The target was a YlxR family protein from a Clostridiaceae bacterium.

Target sequence: MCAGCRERFEKTSMIRVARSPEGSAMYDPTKRITGRGAYLCYNRKCIDIARKRRALERALKVNIPDSLWEELGRALEEHTADEVIGSDCRSNTK

Starting nanobody, numbered sequentially along the chain: QVQLVETGGGLVQPGGSLRLSCTASGFTISDNLMTWYRQAPGKQRELVAVITPTGRVANYTDSVRGRFTISRDNTKNMVYLQMNSLKPEDTAVYYCNVYGSNSWGQGTQVTVSS

Structure prediction before any mutation:
């Protein structure tokens, strides 16, 4: 379920934020960090809503620094096109 | 009602070009990663290209990189796919979508044949 819009989607089709074993939140673009995760659509409005509602803080039960929210917004514009292509088009060959 | 309508497909010779258009209605595309997928007969639908919400960054599968260009016009609520140097293996129905959505339009047929 997306923490912003509350709609249900496949987890592989959403942004993942994970709680590390050390108890800090981090962007998990490869979805390989073990532990509790929260999910957002690849959508600027969902990121903004989740930030305003403190949705990741509730889901992960840790403080979410402003720098992480800013990282998610930048990733949407700078890195997610590469991340999406890497996960979808190469899954059958790797 | 949310809809995506793909147009611009057709029959072309190898080496030819086509420009696909996608018109979105019932929502605005400006907040979303937008994608093109294609499905050849008897195959699963596959991702072809992705573009970020502002259109600043795009990426492609290796099979089309350098030949296809995805673009968007958020003011017209449209997404495009410019396809150059077309090959027979590009023959498929092409679909645009919001990344992560399972709601598909009718698609547009592209056929590359000599």
């Amino acid at each position: 379920m997306c923490a912003g819009c509350r709609e249900r989607f496949e987890k592989t089709s959403m942004i993942r934020v994970a709680r590390s074993p050390e108890g800090s939140a981090m962007y998990d673009p490869t979805k390989r960090i073990t532990g509790r995760g929260a999910y957002l659509c690849y959508n600027r409005k969902c990121i903004d809503i989740a930030r305003k509602r403190r949705a990741l803080e509730r889901a992960l039960k840790v403080n979410i620094p402003d720098s992480l929210w800013e990282e998610l917004g930048r990733a949407l514009e700078e890195h997610t096109a590469d991340e999406v292509i890497g996960s979808d088009c190469r899954s059958n060959t790797k | 009602q949310v809809q995506l309508v793909e147009t611009g497909g057709g029959l072309v010779q190898p080496g030819g070009s086509l420009r696909l258009s996608c018109t979105a209605s019932g929502f605005t595309i400006s907040d979303n990663l937008m994608t093109w997928y294609r499905q050849a007969p008897g195959k699963q639908r596959e991702l072809v290209a992705v573009i970020t919400p502002t259109g600043r960054v795009a990426n492609y599968t290796d099979s089309v990189r350098g030949r296809f260009t995805i673009s968007r016009d958020n003011t017209k609520n449209m997404v495009y796919l410019q396809m150059n140097s077309l090959k027979p293996e590009d023959t498929a129905v092409y679909y645009c979508n919001v990344y992560g959505s399972n709601s598909w339009g009718q698609g547009t047929q592209v056929t590359v044949s000599s």

All structures and binding outcomes here are predictions, with no laboratory measurement behind them.

The first design made P53->Y and V57->R in the binder's CDR2, and predicted binding was weaker than for the starting nanobody, which remained the incumbent, or best design so far. P53 had rested against target L76 and E77, while V57 only grazed target E77, E78 and A81. The variant could not be placed reliably, so crowding by the larger side chains is only a possible explanation.

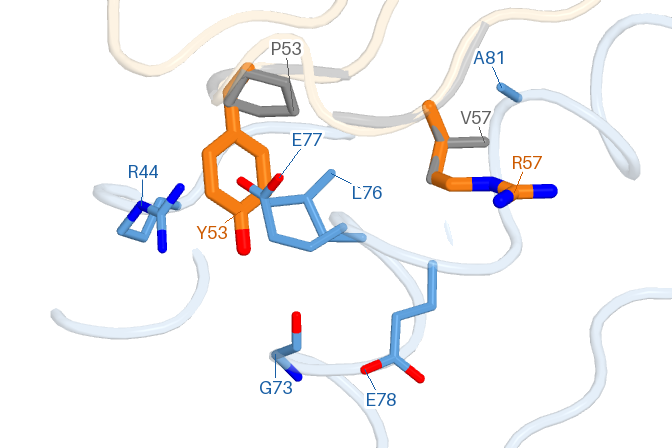
V57->R and P53->Y are overlaid on the earlier pose near target L76, E77, E78 and A81, with old side chains gray, new ones orange and target residues blue. Throughout, dashed lines are the polar contacts of just the one model drawn; the discussion ignores those that don't recur across predictions.

Next came N32->E, T52->D and N59->D, which were computed to be strongly unfavorable. The original residues had hydrogen-bonded to target N43, E77 and D82, respectively. No dependable pose emerged, but acids at binder positions 52 and 59 would have faced acids on the target, making charge repulsion a reasonable inference.

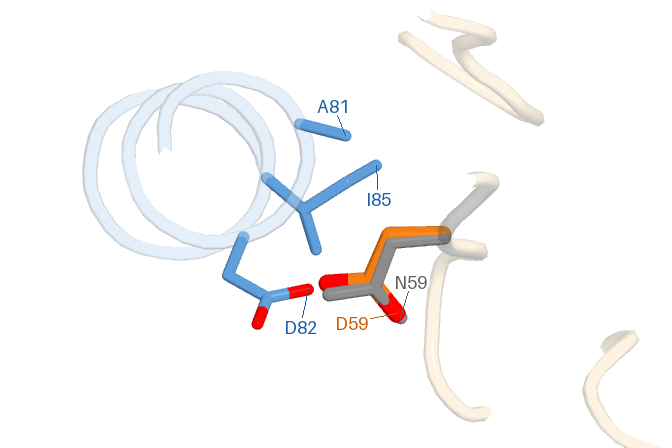
N59->D is overlaid on the earlier pose beside target A81, D82 and I85.

With T54->S and A58->T, predicted binding was essentially unchanged, and the incumbent stayed. Serine retains threonine's hydroxyl, and it kept the backbone and side-chain hydrogen bonds to target E77 while losing the packing there. Binder position 58 still only brushed target A81. Binder L47 also lost contact with target D88, apparently at little cost.

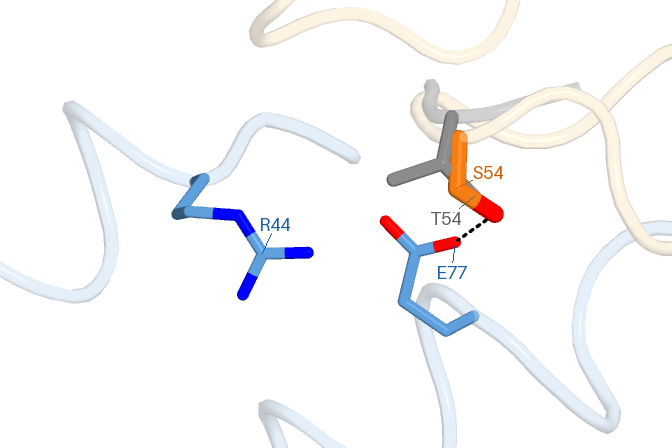
T54->S is shown with target R44 and E77.

The pair L33->D and G100->D was predicted to destabilize the complex greatly. In CDR1, L33 had packed against target Y42 and L76, whereas G100 in CDR3 scarcely reached target F9 and S13. The new binding geometry was uncertain. Burying a charge against nonpolar side chains is generally costly, which makes D33 a suspect, though it was not tested alone.

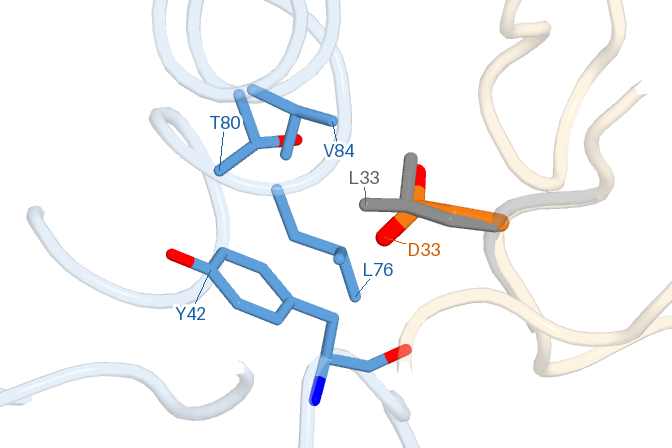
L33->D is superimposed on the earlier pose among target Y42, L76, T80 and V84.

For T54->E with R56->H, the predicted effect was strongly negative. T54 had hydrogen-bonded to target E77, and R56 had lightly touched target E78. Although the variant had no trustworthy pose, adding a negative charge and removing a positive one beside these glutamates plausibly worsened the electrostatics.

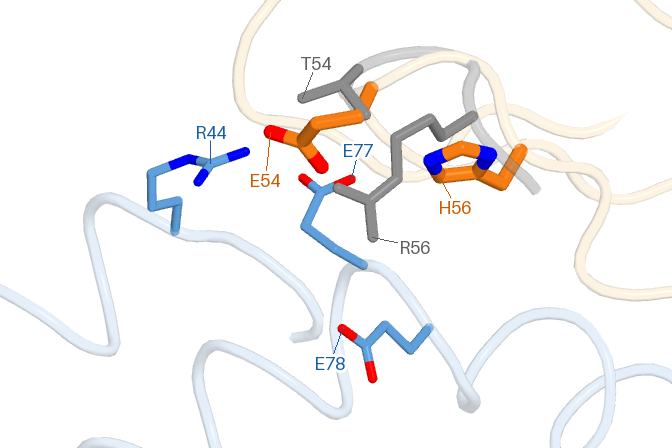
T54->E and R56->H are overlaid on the earlier pose near target R44, E77 and E78.

Combining V50->P with T52->V gave much weaker predicted binding. V50 had sat on a nonpolar patch formed by target A81, V84 and I85, and T52 had hydrogen-bonded to target E77. Proline lacks a backbone NH and can distort a beta strand, while valine removes threonine's hydroxyl. With no reliable pose, this design could not separate those effects.

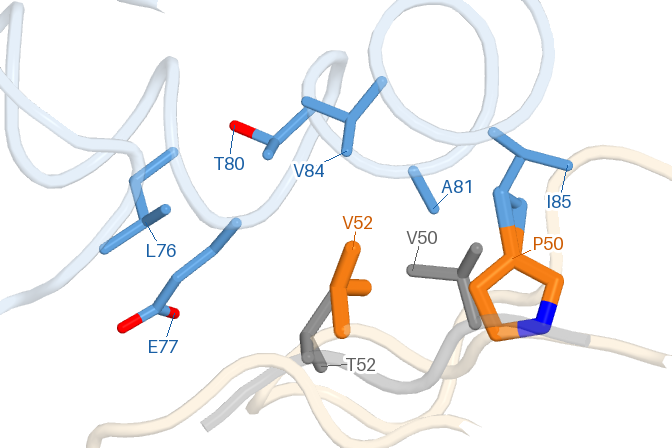
V50->P and T52->V appear with target E77, A81, V84 and I85.

The consecutive substitutions R56->K, V57->Y and A58->V were computed to be unfavorable. The original residues lay at the rim of the interface, making only glancing contact around target E77, E78 and A81. Such light contacts do not explain the loss, and the variant's placement was unresolved.

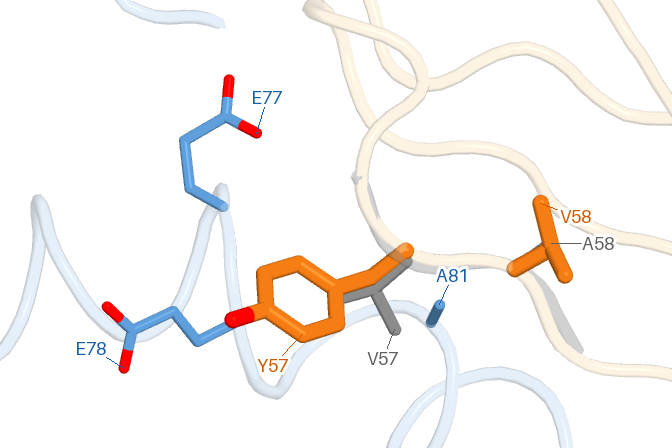
V57->Y and A58->V are shown beside target E77, E78 and A81.

Another design paired V57->Y with N59->L and was predicted to destabilize the complex severely. N59 had lain against target A81, D82 and I85 and hydrogen-bonded to D82, which a leucine side chain cannot do. No reliable pose was found. Losing that bond may explain why this design fared worse than the previous one, which also carried Y57.

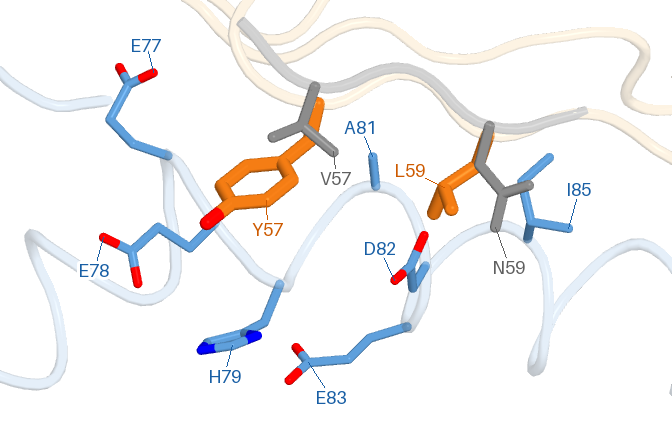
N59->L and V57->Y are laid onto the earlier pose near target E78, A81, D82 and I85.

L33->S together with A58->F had a large negative predicted effect. Serine is too small and polar to replace leucine against target Y42 and L76, and phenylalanine added bulk where A58 had just reached target A81. The new contacts were uncertain, but the result echoed L33->D and suggested that this patch prefers a nonpolar partner.

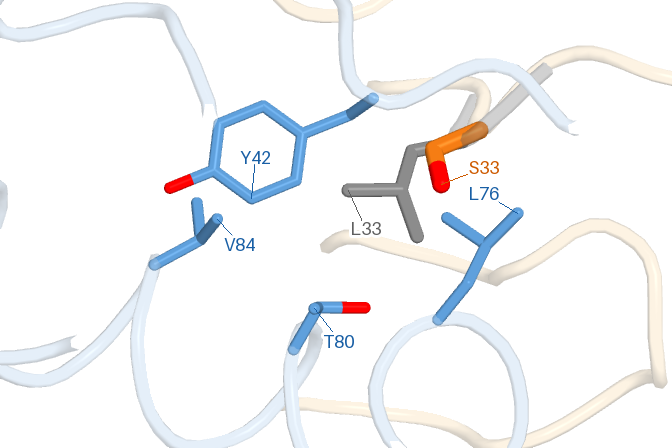
L33->S is overlaid on the earlier pose among target Y42, L76, T80 and V84.

Predicted binding was far weaker with T52->R, P53->H and Y99->I. T52 and P53 had fitted against target E77, with P53 also reaching L76, while Y99 in CDR3 had covered target S13, Y42 and V84. Arginine might seem a natural partner for E77, but larger residues may not have fitted this part of CDR2. Without a dependable pose, the cause remained open.

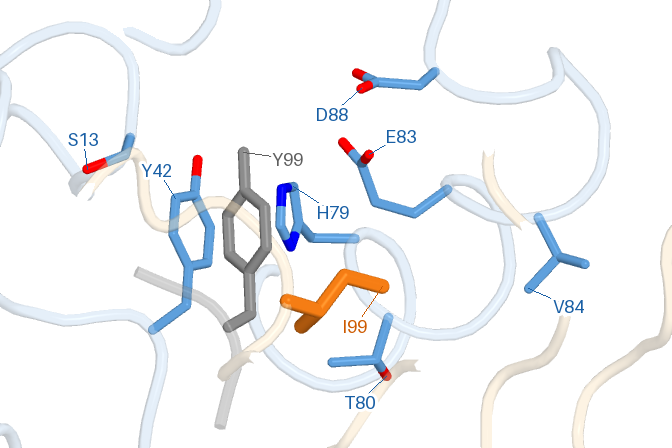
Y99->I is shown with target S13, Y42, T80 and V84.

The substitutions T54->N and Y99->L were computed to be roughly neutral and were not kept. N54 reproduced threonine's hydrogen bonding and packing with target E77. L99 held on to target Y42 and V84 but no longer reached S13, suggesting that an aromatic ring was not essential there.

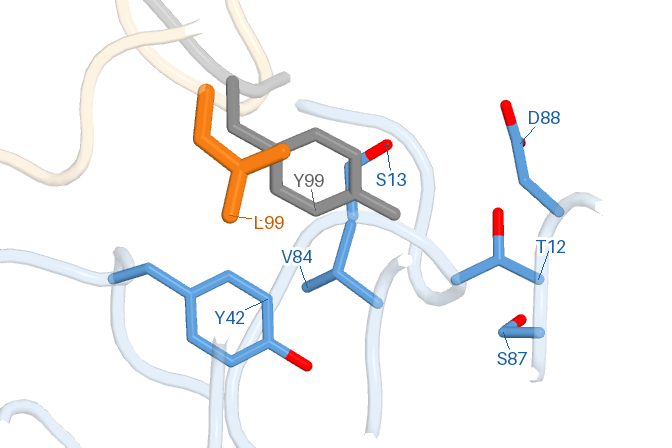
Y99->L appears near target S13, Y42 and V84.

Introducing N32->D and V57->W had a negative predicted effect. The first replaced the amide that had hydrogen-bonded to target N43 with an acid, and the second put a very large ring beside target E77, E78 and A81. Either could have been responsible, as the variant's contacts could not be established.

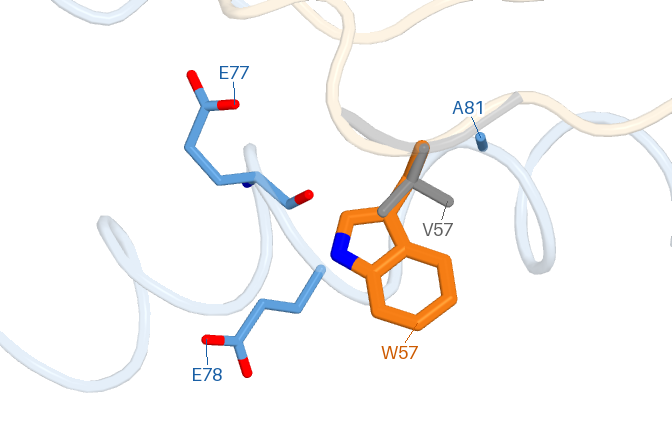
V57->W is superimposed on the earlier pose by target E77, E78 and A81.

A design carrying N32->V, L33->Y and T52->K was computed to be highly unfavorable. It removed the groups that had hydrogen-bonded to target N43 and E77, and enlarged the residue facing target Y42 and L76. Its pose was uncertain. As with arginine earlier, a positive charge at binder position 52 did not rescue the design, despite the neighboring glutamate.

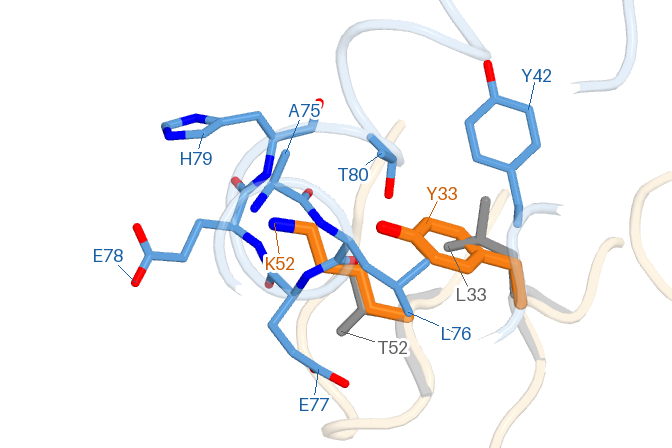
L33->Y and T52->K are overlaid on the earlier pose near target Y42, L76 and E77.

The pair T52->V and T54->R was predicted to stabilize the complex greatly, and this design became the incumbent. Both positions gave up side-chain hydrogen bonds to target E77 but still packed against it, and R54 kept the backbone hydrogen bond. Binder D31 also gained packing against target R44. Valine is about threonine's size and may be easier to bury, while arginine may complement the acidic helix, although no salt bridge appeared. Neither substitution was isolated, but the result made proline the likelier culprit in the earlier V50->P and T52->V design.

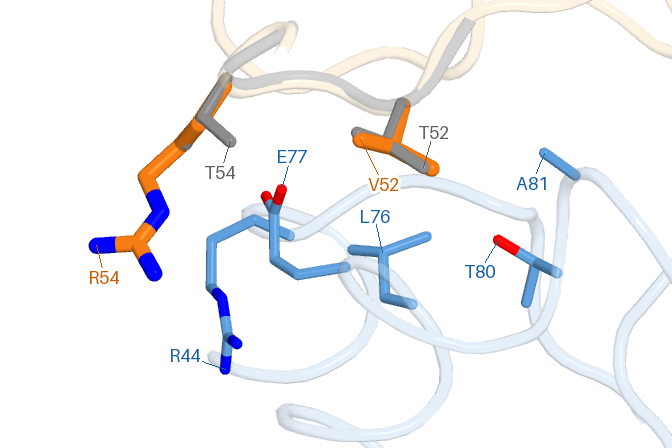
T52->V and T54->R are shown with target R44, L76, E77 and A81.

On this new background, R54->Y and N59->R made predicted binding much weaker. R59 formed a salt bridge with target D82, but the binder shifted. Y54 left target E77 for R44, and binder V57 settled against target E77 and E78. In CDR1, D31 lost its backbone hydrogen bond and packing with target R44, and N32 lost its bond to target N43. The salt bridge apparently could not repay those losses.

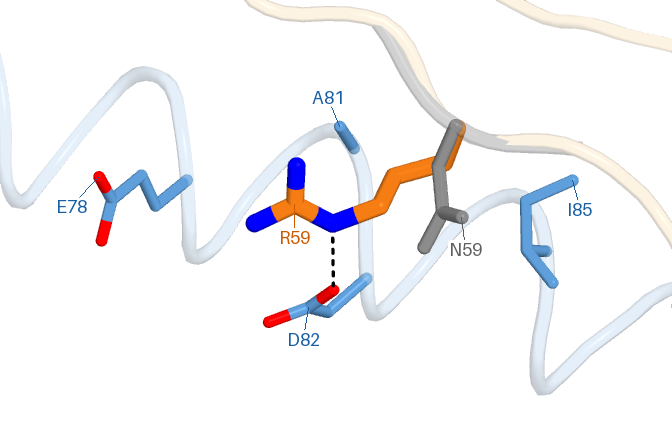
N59->R is shown near target A81, D82 and I85, with the old binder laid onto the new pose.

S30->K with V57->H had a positive predicted effect, and both were carried forward. Where V57 had merely skimmed the target, H57 packed against target D82 and hydrogen-bonded to it, although binder D31 lost its packing with target R44. Binder position 30 made no steady contact before or after, so histidine is the likelier contributor, though a longer-range effect of lysine's charge cannot be excluded. Histidine's compact polar ring may fit better than the arginine, tyrosine and tryptophan tried there earlier.

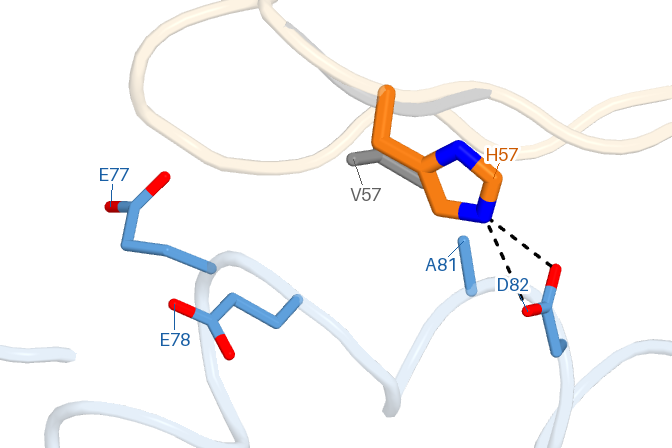
V57->H appears beside target E77, E78, A81 and D82.

Adding N32->S, R54->T and Y99->V to that incumbent was computed to be favorable, and all three were kept. S32 hydrogen-bonded to the backbone of target Y42, replacing the bond to target N43. The restored T54 regained its side-chain hydrogen bond to target E77, and V99 reached target S13, Y42 and V84 just as tyrosine had. Binder D31 recovered its packing with target R44, while binder N59 stopped packing against target D82 but kept its hydrogen bond. The credit cannot be divided, but arginine at 54 seemed dispensable, hinting that V52 mattered in the earlier gain.

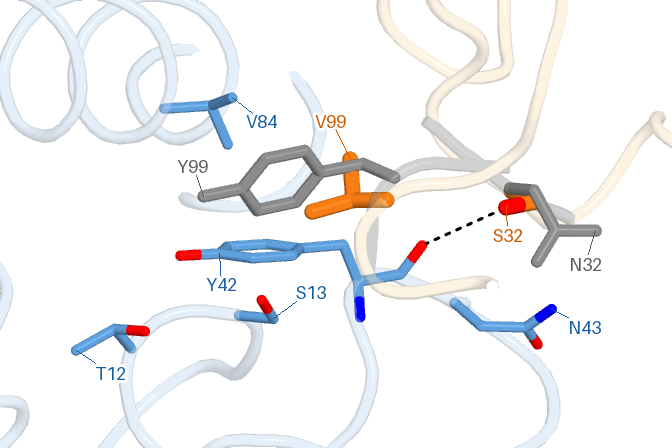
Y99->V and N32->S are shown with target S13, Y42, N43 and V84.

This last design was the best overall, with a confidently modelled interface and far stronger predicted binding than the starting nanobody. It carried S30->K, N32->S, T52->V, V57->H and Y99->V.

Final sequence: QVQLVETGGGLVQPGGSLRLSCTASGFTIKDSLMTWYRQAPGKQRELVAVIVPTGRHANYTDSVRGRFTISRDNTKNMVYLQMNSLKPEDTAVYYCNVVGSNSWGQGTQVTVSS

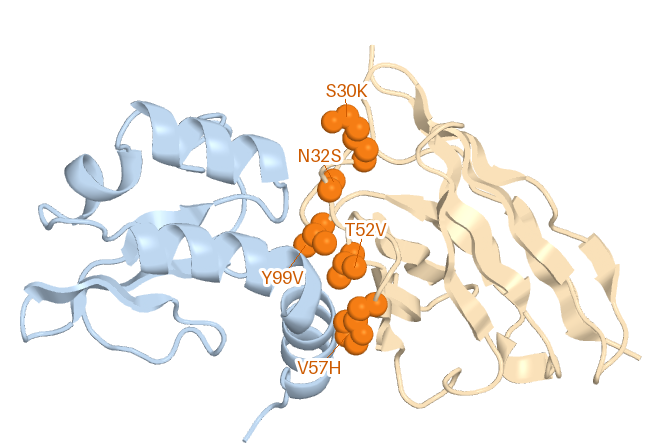
The whole final complex is shown with the target pale blue, the binder pale orange and side chains that differ from the start as orange spheres.

Taken together, the predictions favored a binder that lays modest nonpolar side chains along the target's helical stretch from L76 to D88. Binder L33 covered target Y42, L76 and T80, V52 and P53 met target E77, and V50 and framework L47 met target V84 and I85. At binder position 99, valine sufficed against target S13, Y42 and V84.

Around that packing, they favored well-placed hydrogen bonds: the binder's D31 and L33 backbones to target R44 and Y42, respectively, S32 to the target Y42 backbone, and H57 and N59 to target D82. Binder position 54 accepted threonine, serine, asparagine or arginine, each preserving the backbone bond with target E77.

Because substitutions always came in groups, the warnings are inferences. The predictions disfavored designs with new acids facing target E77, E78 or D82, polar replacements for binder L33, proline at 50, long charged residues at 52, large rings at 53, tyrosine or tryptophan at 57, or any tested replacement for N59.